Student: The target is a 4Fe-4S ferredoxin-type domain-containing protein from a Dehalococcoidia bacterium.

Target sequence: MSKDSVKSRHFQVNVIAERCKGCSFCIEFCPQHIIRESSEINSKGYHIVVVDDNDKCNGCDICSMICPDFAISVVSIEEKTKEGVEIGHV

Starting nanobody: QVQLVETGGGLVQAGGSLRLSCVASGGTIDINNMGWFRQAPGKERDFVAGIEWRNGRAYYQDSVKGRFTISRDNAKNTVYLQMNSLKPEDTAVYYCKALARDYDYGYEPYAVWGRGTLVTVSS

Modelled complex:
């Protein structure tokens, strides 16, 4: 990364629905409170979690940590800001 | 490769205490969370306690709040679980888990599990 000072780091929260057992720990412990129980039920009969406001994720990884089934993970990505500033790739 | 080794399990009477340790070794680059799960016979593996590595913020399952304390020693790459006021329902194999990122090999986190240490609480 050269001299681009307007670089932003985004996080994408991914849910693997068939692994989710609906324990709700990720909902409770998310510091940004962006995870909720949905009405969707996986093939095992569990109400799965979904992410409502992904842009607010701070990348703490608590949700991935507390999930015993690794049904939720956070990908760290580098992207162009929505204010139109292009960021160089690294 | 990160490896986790738990110690401190054993047999203790109800009301007693144990202290578990988990040492991370083998290239512990960018560990961001560590913690403990447990699995009782015939049950699913369940979250017990975790700690954010850099700031030391601890988080606990409700059933252990006030009785268990998680802590870490960054210099030794070690997480501890102090278990007080133990109950027979705390009987389980306790597993250490670390969540790490290796930015040289990707942007996704990966989990590492220990082999487990047995805790038996007799009444």
């Amino acid at each position: 990364m050269s001299k681009d000072s307007v670089k932003s780091r985004h996080f994408q929260v991914n849910v693997i629905a068939e692994r989710c057992k609906g324990c709700s720990f990720c909902i409770e412990f998310c510091p940004q409170h962006i995870i909720r129980e949905s009405s969707e039920i996986n093939s095992k009969g569990y109400h799965i979690v979904v992410v409502d406001d992904n842009d607010k994720c701070n990348g703490c990884d608590i949700c991935s940590m507390i999930c015993p089934d690794f049904a939720i993970s956070v990908v760290s990505i580098e992207e162009k800001t929505k204010e139109g500033v292009e960021i160089g790739h690294v | 490769q990160v490896q986790l080794v738990e110690t401190g399990g054993g047999l203790v009477q109800a009301g007693g205490s144990l202290r578990l340790s988990c040492v991370a070794s083998g290239g512990t680059i960018d560990i961001n969370n560590m913690g403990w799960f447990r699995q009782a016979p015939g049950k699913e593996r369940d979250f017990v306690a975790g700690i954010e590595w850099r700031n030391g913020r601890a988080y606990y399952q409700d059933s252990v709040k006030g009785r268990f304390t998680i802590s870490r020693d960054n210099a030794k790459n070690t997480v501890y679980l102090q278990m007080n006021s133990l109950k027979p329902e705390d009987t389980a194999v306790y597993y250490c888990k670390a969540l790490a990122r290796d930015y040289d090999y990707g942007y996704e986190p990966y989990a590492v599990w220990g082999r487990g240490t047995l805790v038996t609480v007799s009444s």

Tutor: All structures and binding changes here are computed, not measured.

Student: Numbering each chain sequentially, which way do the nanobody replacements N33I and P109W shift affinity?

Tutor: Sharply downward, by prediction. In CDR1, Asn33 hydrogen-bonds to the backbone of target Cys60 and packs against target Met65, while Pro109 in CDR3 only grazes the target. Isoleucine's side chain cannot make that bond, but the variant has no reliable pose, so the cause is uncertain.

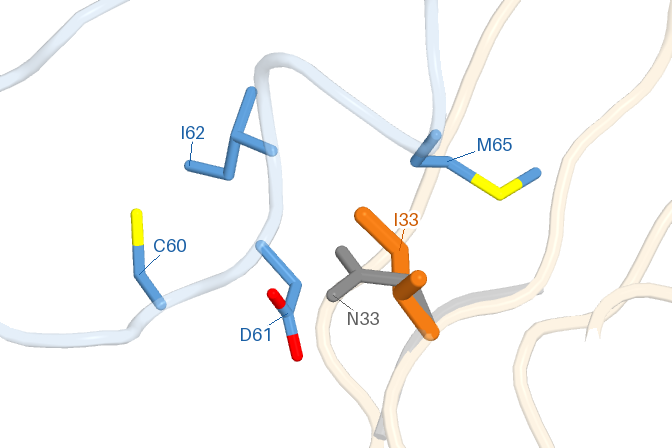
N33I overlaid on the earlier pose, with the old side chain gray, the new one orange, and target Cys60, Asp61, Ile62 and Met65 blue. Dashes in these pictures mark polar contacts in a single prediction; only those that persist from model to model count as bonds in the text.

Student: Which binds more strongly, the starting design or a variant with N32S and P109Y?

Tutor: The starting design, by a wide predicted margin. Its Asn32, in CDR1, hydrogen-bonds to target Asp61. Serine might be too short for that, but no dependable pose emerges to show it.

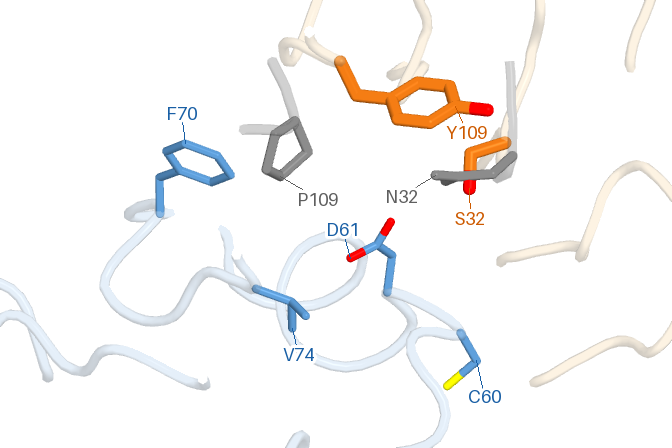
N32S and P109Y overlaid on the earlier pose, near target Cys60, Asp61, Phe70 and Val74.

Student: What is the net effect of P109Y alone?

Tutor: A large predicted loss, again without a trustworthy pose, so this replacement suffices without N32S. Pro109 only brushes target Asp61, Phe70 and Val74, which suggests its rigid ring matters for shaping CDR3.

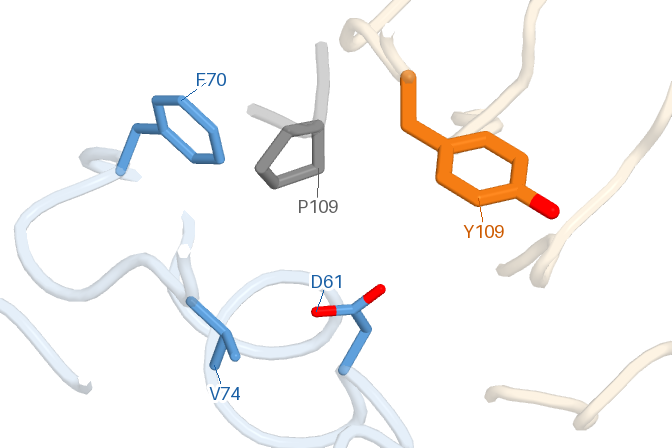
P109Y overlaid on the earlier pose, near target Asp61, Phe70 and Val74.

Student: Where do R57F and Y103S take affinity?

Tutor: Upward, according to the prediction. In CDR2, Arg57 hardly meets target Ile62, whereas Phe57 packs against it, a natural hydrophobic pairing. In CDR3, Ser103 gives up Tyr103's faint contact with target Arg9 and Ser76. Either could be responsible, and both enter the best design so far.

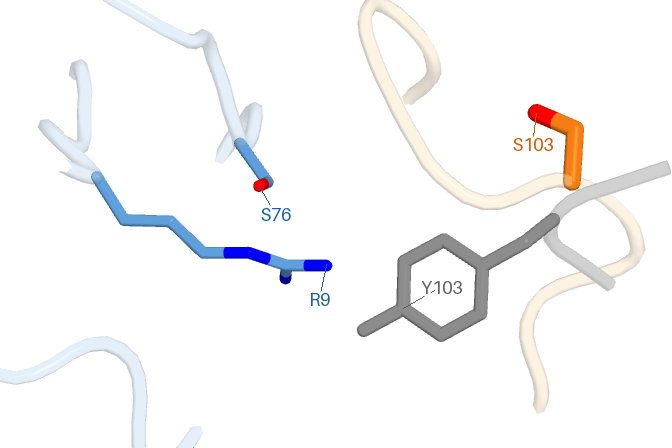
Y103S, with target Arg9 and Ser76.

Student: How does a variant with E52I and R101S rank against that?

Tutor: The best design so far is predicted to bind more strongly. In CDR2, Ile52 keeps Glu52's packing on target Ile62 and adds Cys60. But Ser101, in CDR3, loses Arg101's salt bridge to target Asp61 and hydrogen bond to the target's Val74 backbone. Some packing elsewhere goes too. The lost polar bonds are a plausible cause.

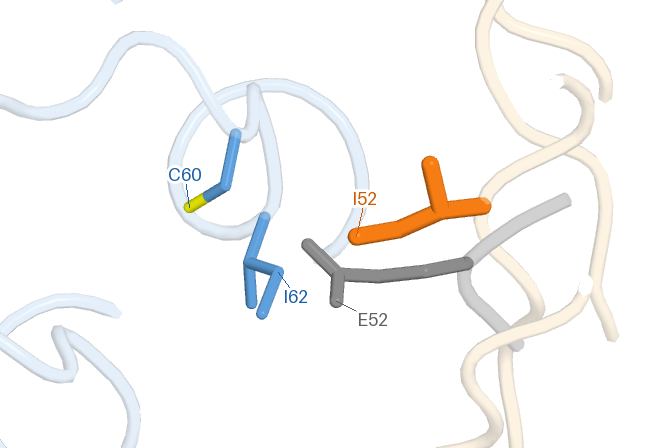
E52I, with target Cys60 and Ile62.

Student: What is the net result of L99V with P109M?

Tutor: A large loss in modelled binding. Leu99 in CDR3 lies against target Asp61, Ser64, Met65 and Phe70, and the shorter valine reaches only Met65. Met109 gains packing on target Asp61 and Ser73, but the pair still fares poorly.

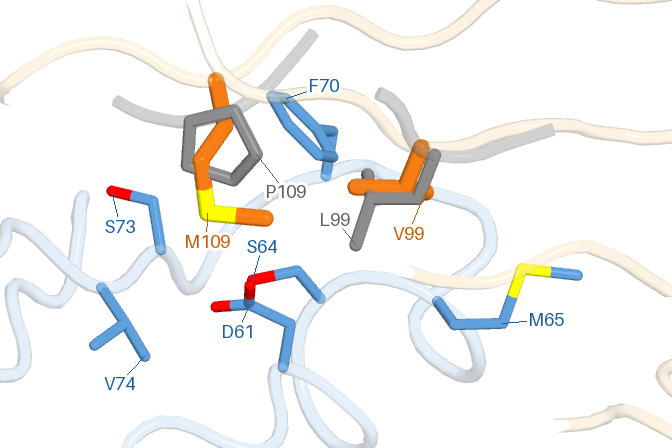
L99V and P109M, with target Asp61, Ser64, Met65, Phe70, Ser73 and Val74.

Student: Which direction does N33H move affinity?

Tutor: It likely rises. His33 keeps the hydrogen bond to the target's Cys60 backbone and extends its packing from Met65 to Asp61 and Ile62. The ring seems to add surface while preserving polar bonding. Binder residues Asp46 and Pro109 gain some packing, while Asn32 and Glu52 lose some. His33 is carried forward.

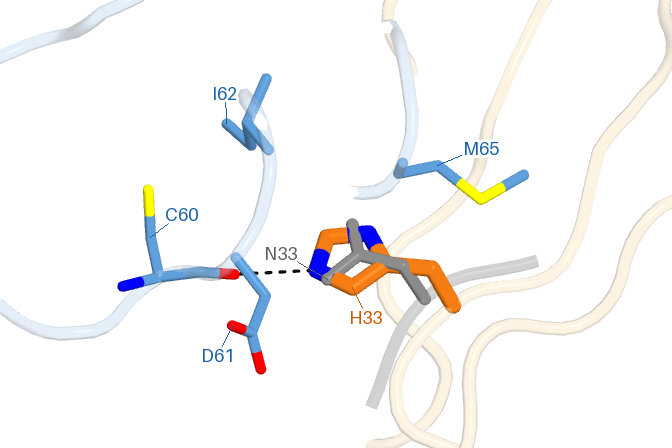
N33H, with target Cys60, Asp61, Ile62 and Met65.

Student: Which is stronger, the best design so far or its R101K, Y107T variant?

Tutor: Neither; they look equivalent in the prediction. Lys101 reproduces arginine's bonds to target Asp61 and Val74, so either long, positive side chain seems to serve. Thr107 in CDR3 skims target Val74 and Val75, as tyrosine does. Despite added contacts elsewhere in the loop, neither replacement is kept.

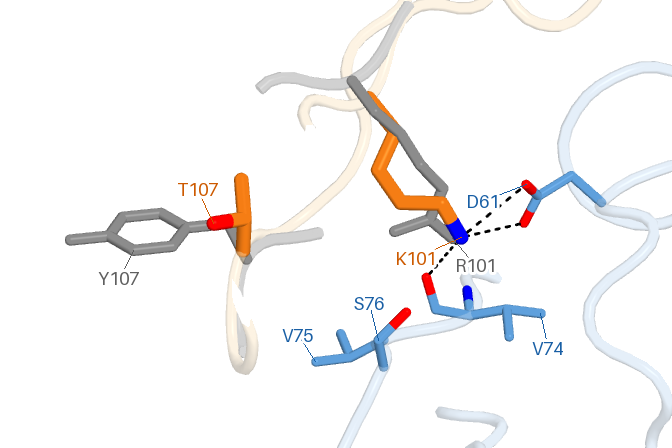
R101K and Y107T, with target Asp61, Val74, Val75 and Ser76.

Student: What do H33A and P109D do to binding overall?

Tutor: They bring a large predicted loss, with no credible pose. Alanine cannot supply His33's hydrogen bond or broad packing, and aspartate puts a charge where Pro109 rests on target Phe70 and Ser73. Either might do the damage.

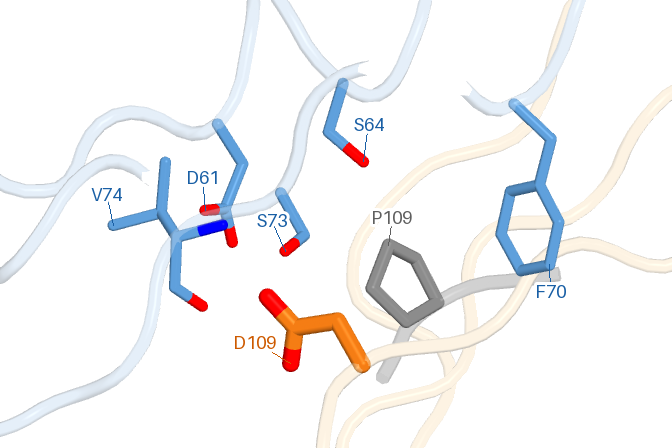
P109D, with target Asp61, Ser64, Phe70, Ser73 and Val74.

Student: How does affinity shift with M34F and E52L?

Tutor: It likely drops. Before and after, binder position 34 in CDR1 only grazes target Met65, and position 52 only grazes target Cys60. The contacts do not explain this result.

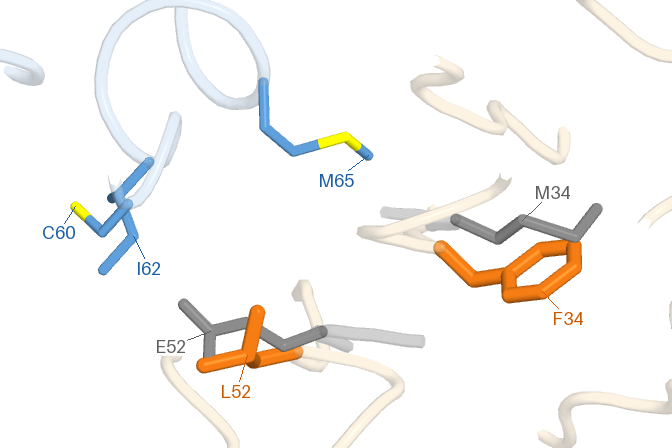
M34F and E52L, with target Cys60, Ile62 and Met65.

Student: How does G35I compare with the best design so far?

Tutor: The best design so far is predicted to be far stronger. Gly35 in CDR1 sits at the edge of target Met65. A branched side chain may crowd that spot or disturb the nanobody's fold, though without a reliable pose this remains a guess.

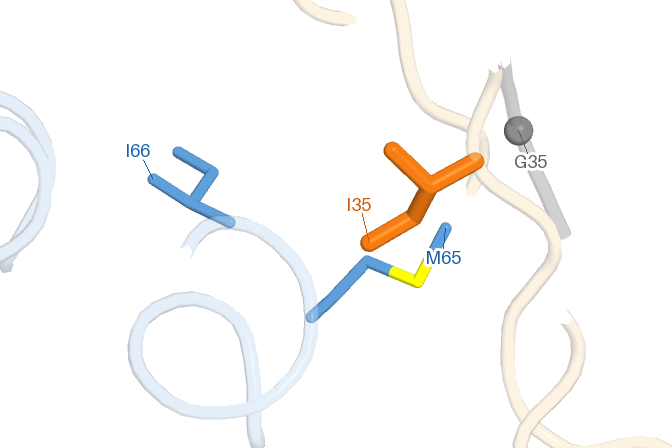
G35I overlaid on the earlier pose, near target Met65 and Ile66.

Student: And the net effect of P109F?

Tutor: A loss in predicted binding. Phe109 holds no steady contact where proline packs on target Phe70 and Ser73. Binder Ala111 picks up Phe70, but Arg101 loses its salt bridge, and Phe37 and Leu99 lose some packing. These knock-on changes fit the idea that proline positions the loop.

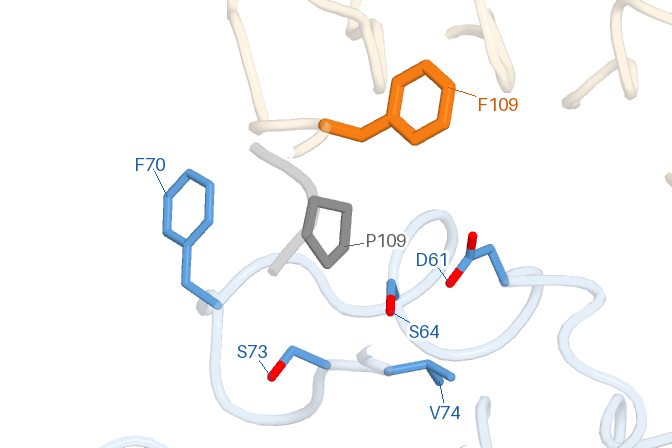
P109F, with target Asp61, Ser64, Phe70, Ser73 and Val74.

Student: Which way does R101Y push affinity?

Tutor: Downward, in the model. Tyr101 scarcely reaches target Asp61, and both the salt bridge and the bond to the target's Val74 backbone disappear. Alongside the lysine and serine variants, this suggests the position needs positive charge as well as reach.

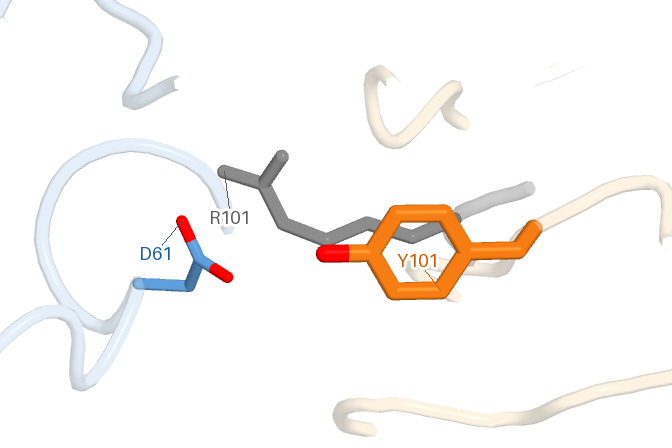
R101Y beside target Asp61, with the old binder overlaid on the new pose.

Student: Where does K97V rank?

Tutor: Far below the best design so far in predicted binding, with no dependable pose. Lys97 in CDR3 hydrogen-bonds to the backbone of target Ser64, Met65 and Cys67, at the end of a helix. Exposed carbonyls in such places welcome an ammonium group, and valine offers them nothing, which probably explains the result.

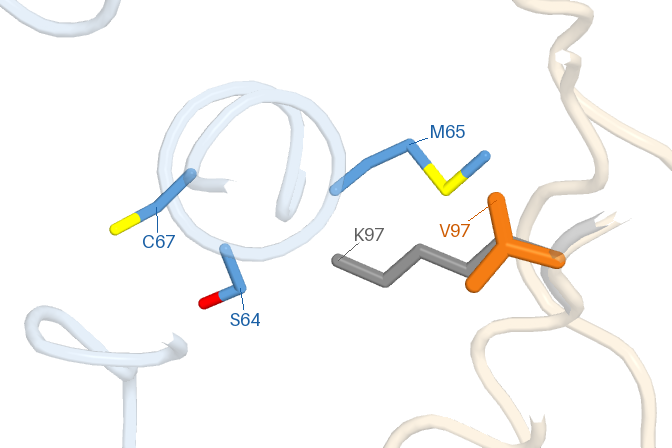
K97V overlaid on the earlier pose, near target Ser64, Met65 and Cys67.

Student: What is the balance for L99R with Y105I?

Tutor: A large predicted loss. Arg99 forms a salt bridge with target Asp61 but gives up packing on Phe70, and binder Arg101 loses both its polar bonds. The arginines may compete for one aspartate. In CDR3, Ile105 also loses tyrosine's light contact with target Arg9 and Ser76, so the blame cannot be assigned.

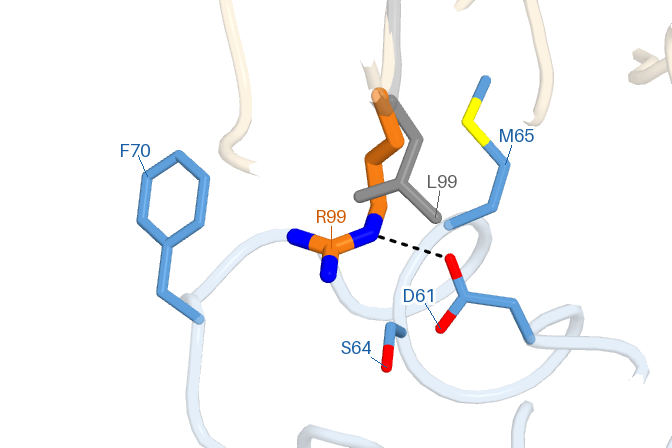
L99R, with target Asp61, Ser64, Met65 and Phe70.

Student: In which direction do N32R and Y105D move affinity?

Tutor: Upward, by prediction. Arg32 turns a hydrogen bond with target Asp61 into a salt bridge. Asp105 packs against target Arg9 and makes a backbone hydrogen bond with it, where tyrosine barely reaches. Binder Tyr107 gains a backbone pairing with target Ser76 and packing on Ile77, while binder Glu108 and Pro109 lose some packing. Charge matching may help at both sites, but neither replacement is isolated. Both are kept.

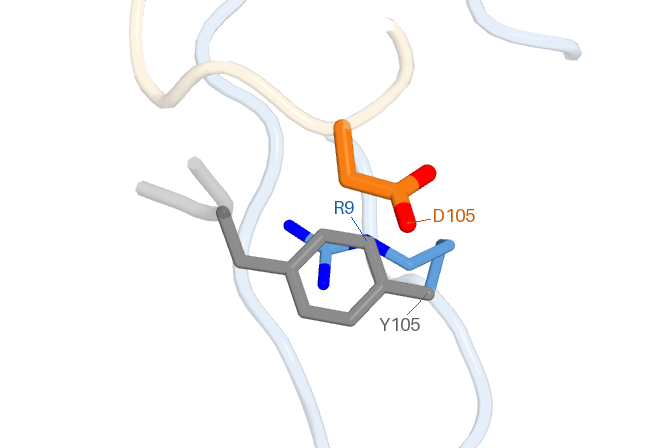
Y105D beside target Arg9, with the old binder overlaid on the new pose.

Student: Is a Y110L variant stronger or weaker than the best design so far?

Tutor: Neither; their predicted binding is about equal. Tyr110 in CDR3 only skims target Phe70, and leucine makes no lasting contact. Binder Pro109 gains packing and Glu44 loses some. The position seems peripheral, and tyrosine stays.

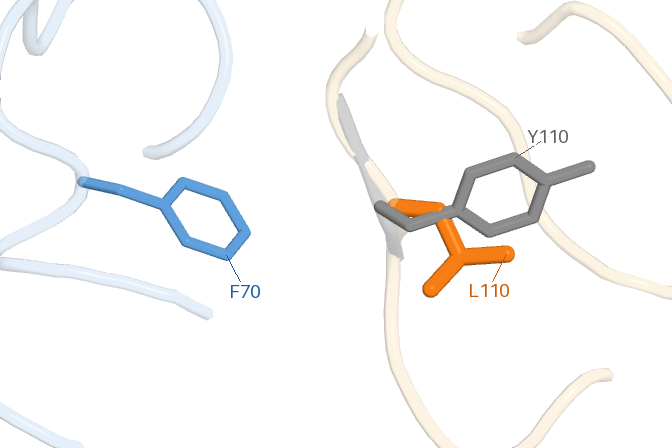
Y110L, with target Phe70.

Student: Which design comes out best overall?

Tutor: The one carrying N32R, N33H, R57F, Y103S and Y105D. It is predicted to bind far better than the start, with a confidently modelled interface.

Final sequence: QVQLVETGGGLVQAGGSLRLSCVASGGTIDIRHMGWFRQAPGKERDFVAGIEWRNGFAYYQDSVKGRFTISRDNAKNTVYLQMNSLKPEDTAVYYCKALARDSDDGYEPYAVWGRGTLVTVSS

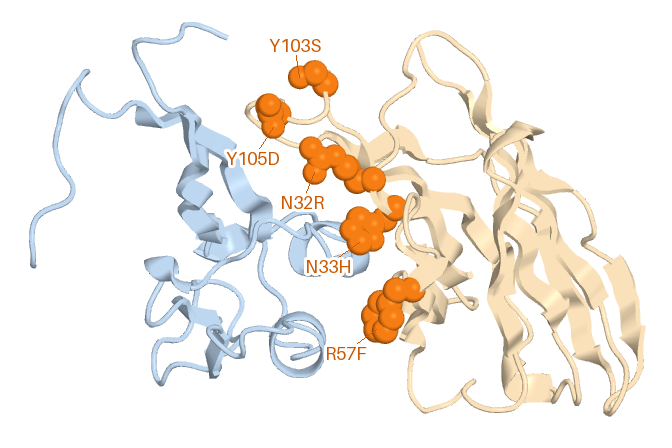
The final complex, with the target pale blue, the binder pale orange and the changed side chains as orange spheres.

Student: What does this target want from a binder?

Tutor: The predictions favor positive side chains at binder positions 32 and 101 around target Asp61, with arginine or lysine serving at 101. They favor Lys97 against the target's helix end, His33 bonding to the target's Cys60 backbone, and Leu99 lying across target Met65 and Phe70.

Aromatic binder residues Phe37, Phe47 and Tyr59 cover the target's hydrophobic patch of Phe25, Phe29, Ile62, Met65 and Ile66, and binder Glu44 pairs with target Lys21, though none of these four is varied. Binder Asp105 and Tyr107 engage the target's strands at Arg9 and Ser76.

The predictions argue against replacing the binder's Pro109, adding bulk at Gly35, removing the charge at 97 or 101, or losing hydrogen bonding at 33. They also disfavor variants that shorten or charge Leu99, or make Glu52 hydrophobic, although those changes only appear in pairs.